An arginine, long enough to lean on and positively charged at its tip, stands on a strand of our target, a DUF2147 domain-containing protein from Acinetobacter. Around it lie lysines, isoleucines, a valine and several loops. Facing them is a helical minibinder of 73 residues.

The target sequence is: MFLKWILLLALNSTMYQMAFAQDMNDLSGLWKVIDDKSGFTLVKIKITKQDRNSYNGNIVEAFNPPNAPAKNLSGLTGFQLLTGLQQNLNNPKSFSKGKVIDPAINQLYEVNGKLNTKGTVLILRSNSDEEKAGRKLSWIRMK

The starting binder is: METLEEYLRRRIKKLMPEADDSQLELILRIGLDTDPEDIDWYLEGQSEEEKELHYAAEHFKEYGYYPPEGELQ

Predicted starting complex, target first:
């Protein structure tokens, strides 16, 4: 049974149940931010699409690394960790011009990103000119 | 025969015995889900243990068998 037939049937009988199709290149959703060098989950963020090809990410939960002084993290909920990450229309798994505050070092920097084919792993690197490998964050889709 | 996920879990525990659950999840997701053309970009700056692990995973994906585990050599 083809998708077109299913859509027609949904209009006539069970149209209140929505089919969920996810664009694997759409970053919208819930993600874990993991520091690749330490392995700790730093925050969970919700990524939302702002415009056609731009994304923001806001913290929904934050964690203290075990080797850092405990901090009151309640003020971080809602904080916009990722701002203005741009999807490349001609290469939709590539992203650029995003701004990220690295939760481990509390430093703002511009990032480029690559999304895997399955849409489940987003790797972000800083655009630092002073080192061969910029700071890297690995973001793992939860949903 | 070990699946790739079973192989990665076993190798992570051997090569990085102090990895916590979050680090294990990350390394596992990278090993299972990273596209081959991106693996060198991902591994730049990572530990030699992580490089060994992921290149072994890429070897299996390409050839259908795991490389020798001769890290003592």
């Amino acid at each position: 049974m083809f998708l077109k037939w299913i859509l027609l049937l949904a209009l006539n009988s069970t149209m209140y149940q929505m089919a969920f199709a996810q664009d694997m290149n759409d970053l919208s959703g819930l993600w874990k931010v993991i520091d690749d060098k330490s392995g700790f989950t730093l925050v969970k963020i919700k990524i939302t699409k702002q415009d056609r090809n731009s994304y923001n990410g806001n913290i929904v939960e934050a964690f203290n690394p075990p080797n850092a002084p405990a901090k009151n993290l309640s003020g971080l909920t809602g904080f916009q960790l990722l701002t203005g990450l741009q999807q490349n229309l001609n290469n939709p798994k590539s992203f650029s011009k995003g701004k990220v505050i690295d939760p481990a070092i509390n430093q703002l920097y511009e990032v480029n990103g690559k999304l895997n084919t399955k849409g489940t792993v987003l790797i972000l690197r800083s655009n630092s000119d002073e080192e061969k490998a910029g700071r890297k964050l690995s973001w793992i889709r939860m949903k | 025969m070990e699946t790739l996920e079973e192989y990665l879990r076993r190798r992570i525990k051997k090569l990085m015995p102090e990895a916590d659950d979050s680090q294990l999840e990350l390394i596992l997701r990278i090993g299972l889900d990273t596209d081959p053309e991106d693996i060198d970009w991902y591994l730049e700056g990572q530990s030699e243990e992580e490089k060994e692990l992921h290149y072994a995973a890429e070897h299996f994906k390409e050839y259908g068998y795991y490389p020798p585990e001769g890290e003592l050599q």

Nothing here is measured: every structure and outcome comes from computational prediction. Each trial changes the binder and is compared with the parent, the best design up to that point.

What happens if we keep two charges but shorten their carriers, with R29K and E44D? R29, in the binder's second helix, only grazes target T120, V121 and I140. E44, in a loop, touches target A133 and hydrogen bonds through its backbone to that arginine, R125. The variant is predicted to bind about as well as the parent, which stays. Its placement is too uncertain to tell us what either new side chain does.

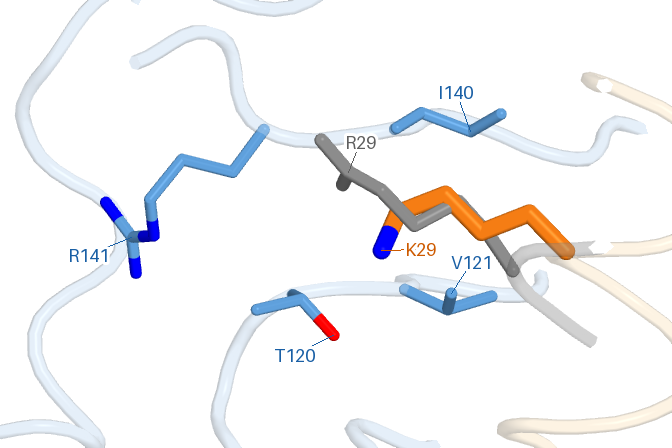
R29K near target T120, V121 and I140, with the old side chain gray, the new one orange and target residues blue. The close-ups each come from a single predicted structure, whose polar contacts are dashed; a bond that most other predictions lack is treated as absent in the text.

Does the binder need the hydroxyl that Y42F removes? Y42, in the third helix, rests against target I123 and K136, and its backbone bonds to R125. The variant is predicted to bind better and becomes the parent. F42 keeps both resting places but loses the backbone bond, and the binder shifts, bringing its I30 onto target I34. A purely nonpolar ring may suit the isoleucine and the lysine's hydrocarbon stem, though the shift makes the cause hard to isolate.

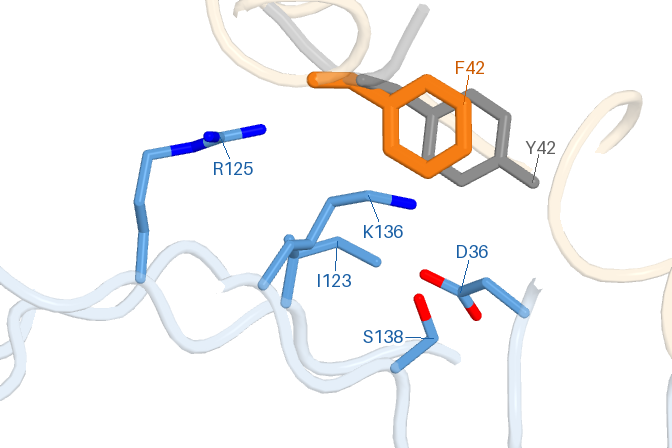
Y42F beside target I123, R125 and K136.

Can an amide stand in for an acid, as in D38N? D38, also in the third helix, forms a salt bridge with target K114. This trial is predicted to bind far more weakly, and no reliable pose emerges. Asparagine has nearly the same shape but no charge, so the lost attraction to the lysine is the likely cause.

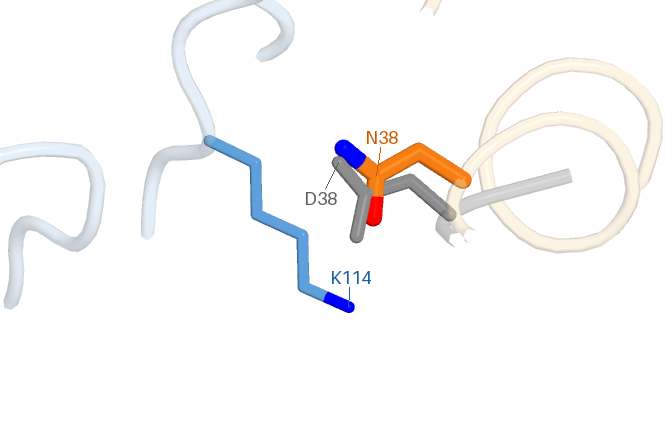
D38N next to target K114.

How about a polar side chain in the second helix, with I30Q? I30 lies against target I34, S138 and I140. The change is predicted to destabilize the complex severely, leaving the binder without a dependable placement. An amide probably pays to shed its water beside two isoleucines, which offer no side-chain hydrogen bonds in return.

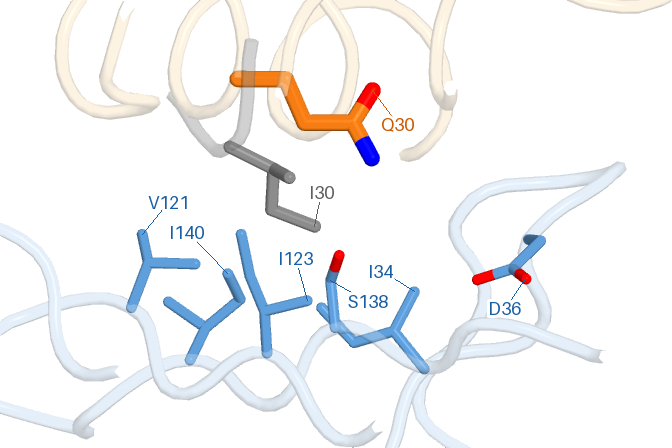
I30Q among target I34, S138 and I140.

Can one methylene matter at the margin, as in E50D? E50, in the fourth helix, merely brushes target D36. The variant outperforms the parent in silico and replaces it. D50 holds no consistent target contact, but the binder moves: its E25 pairs with target K32 and touches I140, and its L26 reaches V121. Those gains may help, although the contacts do not explain why this change brings them about.

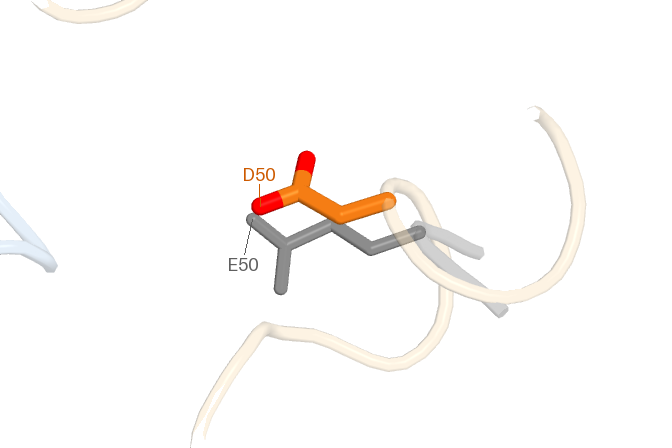
E50D, with the old binder laid onto the new pose and no target residue near enough to draw.

What does a large ring do in place of a glycine, with G45F? G45 sits in the loop after the third helix and has no lasting contact with the target. The variant is predicted to bind much worse, and its pose is unresolved. Perhaps, in this parent, the loop needs glycine's flexibility or has no room for a ring.

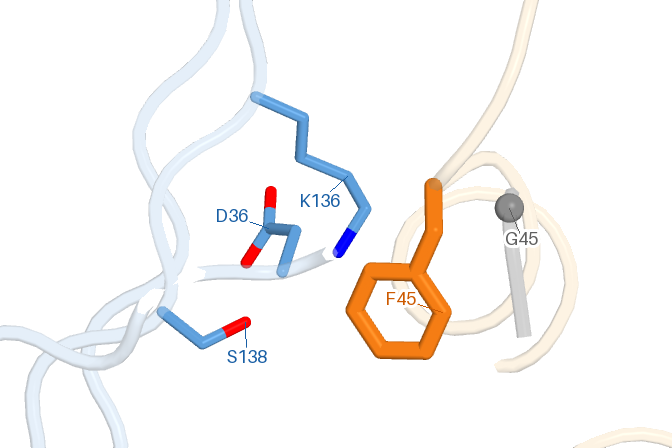
G45F near target D36, K136 and S138.

Is a serine hydroxyl dispensable, as S22A asks? S22, in the second helix, hydrogen bonds to target K32. The variant underperforms badly in silico, with no trustworthy pose. Alanine cannot make that side-chain bond, which plausibly helps hold this end of the helix in place.

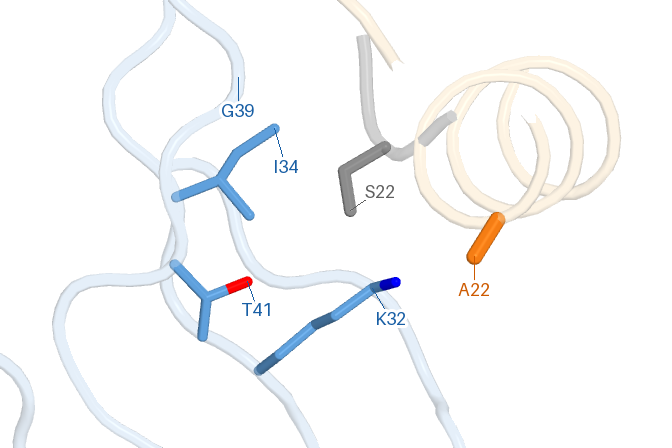
S22A, laid onto the earlier design's pose, near target K32, I34 and T41.

Now, what if G45F comes together with L32E and E58F? L32 in the second helix, G45 in its loop and E58 in the fourth helix all lack regular target contacts. The trio is predicted to bind more tightly, and all three changes carry forward. F45 lies against target R125, E32 just reaches K118, and F58 stays clear. Binder A19 and D20 also gain backbone-to-backbone bonds with target S38 and G39. Rings sit well against arginine's flat charged group, but G45F alone fares badly, so the benefit appears to depend on the combination.

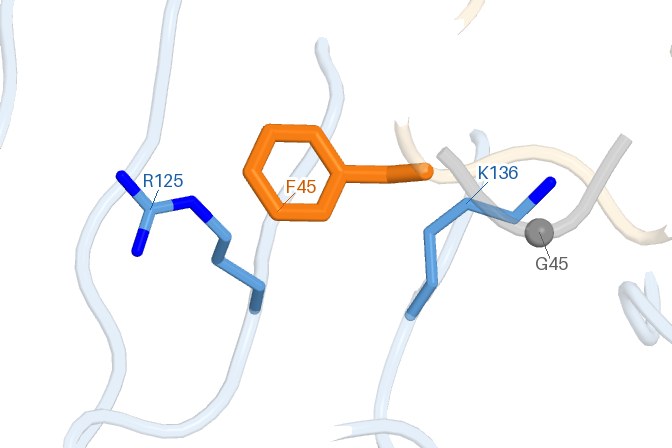
G45F beside target R125 and K136.

What should we expect from R29E, F42V and Q46Y? R29 touches target T120, F42 now covers K114, L115, N116 and I123, and the loop residue Q46 hydrogen bonds to K136. The variant is predicted to bind worse. E29 gains a salt bridge with target K118 and Y46 stays against K136, but V42 loses its hold on the target. Valine's short reach is a reasonable suspect, though three changes share the result.

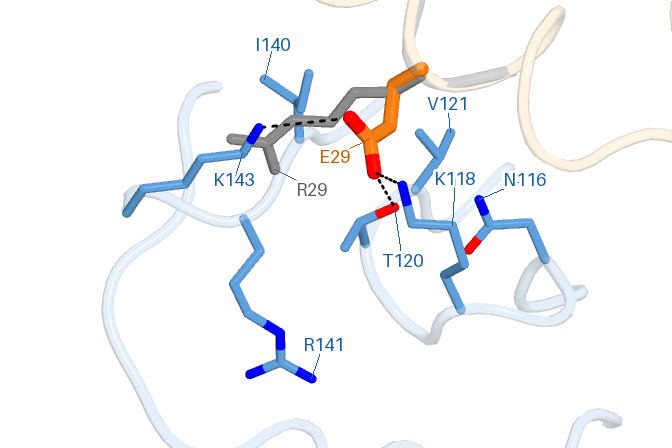
R29E near target K118, T120 and V121.

Can a ring replace a hydrogen-bonding acid, with D20Y? D20, just before the second helix, touches target F40, bonds backbone to backbone with G39, and bonds to both the side chain and backbone of T41. Predicted binding is essentially unchanged, so D20 stays. Y20 spreads over target S38, G39, F40 and P66, and its backbone bond moves to S38. The added surface may offset the lost bonds to T41.

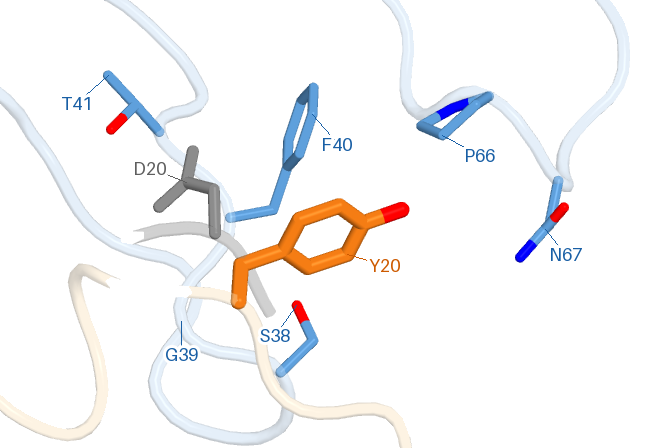
D20Y among target S38, G39, F40, T41 and P66.

How do E18Q, R29A and F45R fare together? The loop residue E18 touches target P66 and bonds to N67, while R29 meets T120 and F45 meets R125. The variant ties with the parent in silico and is not kept. Q18 and A29 make only glancing contacts. R45 bonds to target S126 and the backbone of R135, but brings its positive charge close to R125, so gains and costs may cancel.

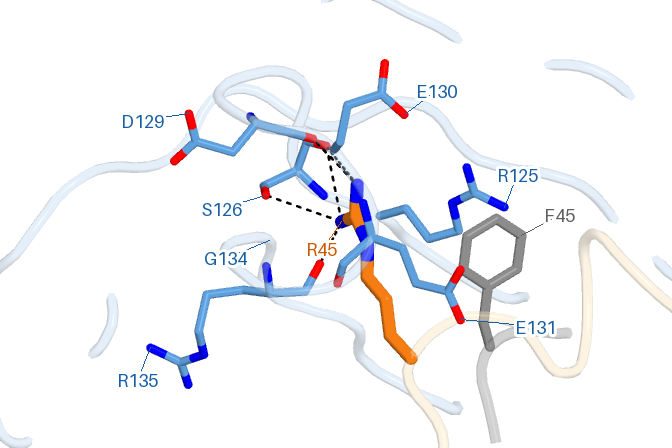
F45R near target R125, S126, G134 and R135.

Suppose we try D20T, F42M and F45L: what follows? D20 grips the target's G39 to T41 loop, F42 covers the patch around I123, and F45 leans on R125. The set is predicted to destabilize the complex greatly. T20 holds only G39, M42 keeps N116 and I123, and L45 leaves R125 for faint contacts nearby. Thinner contact at both ends of the interface may be responsible, but no single change can be blamed.

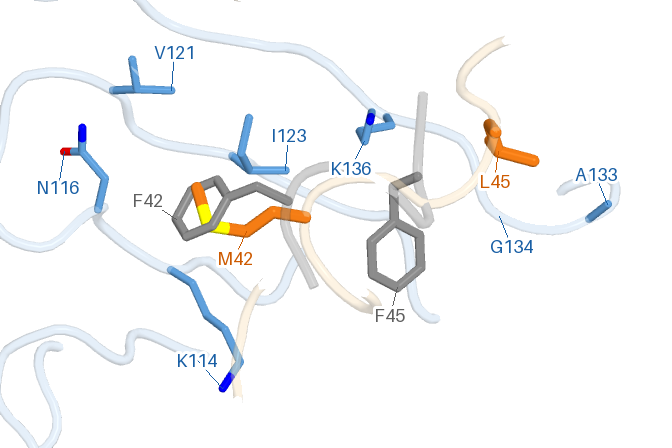
F42M and F45L near target N116, I123, G134 and K136.

What about adding a hydroxyl and trimming its neighbor, with F45Y and Q46A? F45 rests on target R125, and Q46 touches and bonds to K136. The pair is predicted to bind far more tightly and gives us a new parent. Y45 keeps R125 and extends to G134, while A46 scarcely reaches K136. Elsewhere, binder L26 gains target I34, and R29 bonds to the backbone of T120. The smaller neighbor may let the tyrosine settle, though the credit belongs to the two changes together.

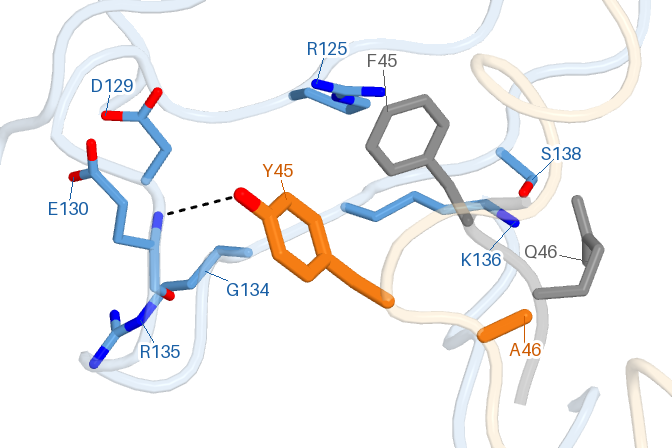
F45Y and Q46A beside target R125, G134 and K136.

Is a hydroxyl enough without the ring, as in Y45S? Y45 lies along target R125 and G134. The variant is predicted to bind more weakly. S45 loses both contacts and touches K136 instead, which suggests that in this parent the side chain's reach and broad face matter.

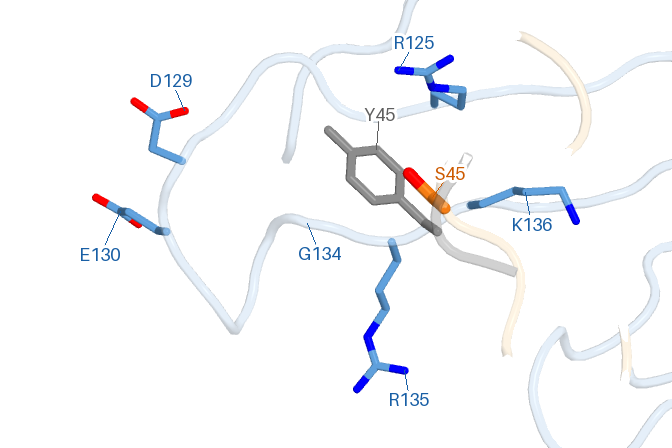
Y45S near target R125, G134 and K136.

What do two new charges bring, with W41K and A46E? W41, in the third helix, spans target N112, G113, K114, I123 and R125, whereas A46 only skims K136. The variant underperforms by a wide margin in silico. E46 forms a salt bridge with R125, but K41 has just a backbone bond to K114, and binder D38 loses its salt bridge there. Replacing a broad ring with a positive charge beside a lysine and an arginine probably costs more than the new ion pair repays.

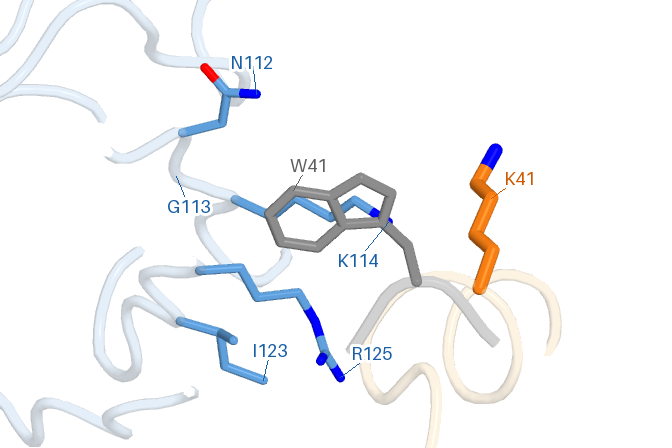
W41K among target N112, G113, K114, I123 and R125.

What comes of three rings at once, D20F, S22H and D38W? D20 and S22 both hydrogen bond to target T41, S22 also touches I34, and D38 pairs with K114. The variant is predicted to bind far worse. F20 trades T41 for S38 and P66, H22 keeps a bond to T41, and W38 covers K114, L115, N116, V121 and I123. Losing the charge at 38 would fit the D38N result, but binder E37 now pairs with K114, so the contacts give no clean explanation.

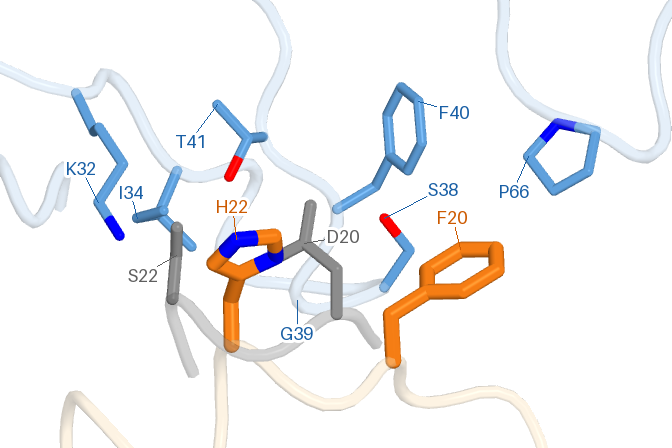
S22H and D20F near target I34, S38, F40, T41 and P66.

Must position 42 be aromatic, or will F42M alone serve? F42 lies against target K114, L115, N116 and I123, with a backbone bond to K136. The variant is predicted to bind about equally well, and the parent stays. M42 retains K114, L115 and I123, so a long nonpolar side chain seems sufficient. This also makes methionine an unlikely sole cause of the drop seen alongside D20T and F45L.

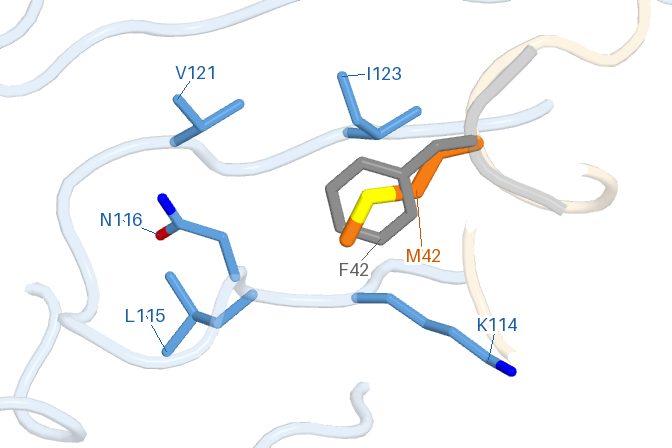
F42M beside target K114, L115 and I123.

The best design overall is the one from the F45Y and Q46A trial. Relative to the start it carries L32E, Y42F, G45Y, Q46A, E50D and E58F, and it is predicted to bind far better, with a confidently modelled interface.

Its sequence is: METLEEYLRRRIKKLMPEADDSQLELILRIGEDTDPEDIDWFLEYASEEDKELHYAAFHFKEYGYYPPEGELQ

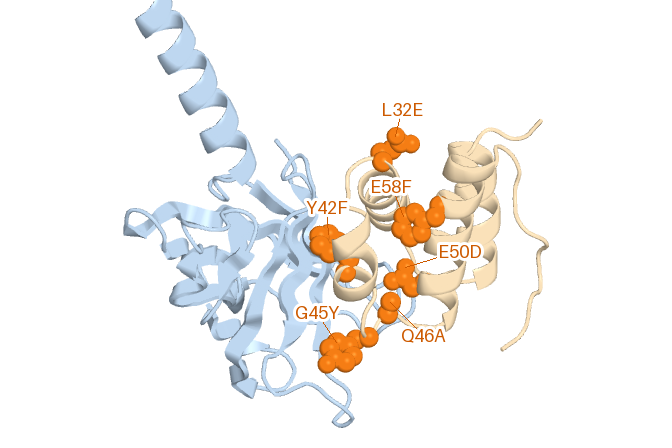
The final complex, with the target pale blue, the binder pale orange and side chains that differ from the start as orange spheres.

So what does this target want? The predictions favor nonpolar binder side chains over its strands: L26 and I30 on the patch formed by target I34, V121 and I140, a broad W41 between K114 and R125, and phenylalanine or methionine at 42 over I123. They favor tyrosine at 45 against R125, accompanied by alanine at 46, although a ring there depends on the rest of the binder.

Around that core, the models favor an acid at binder 38 facing target K114 and a hydrogen-bonding side chain at 22. Binder D20 holds the target loop around T41, with tyrosine an even trade, while D33 and D35 hold the loop around T117 and K118. The predictions discourage a polar residue at 30, a neutral one at 38, alanine at 22 and serine at 45. Less certainly, since these come with other changes, they also discourage valine at 42 and lysine at 41.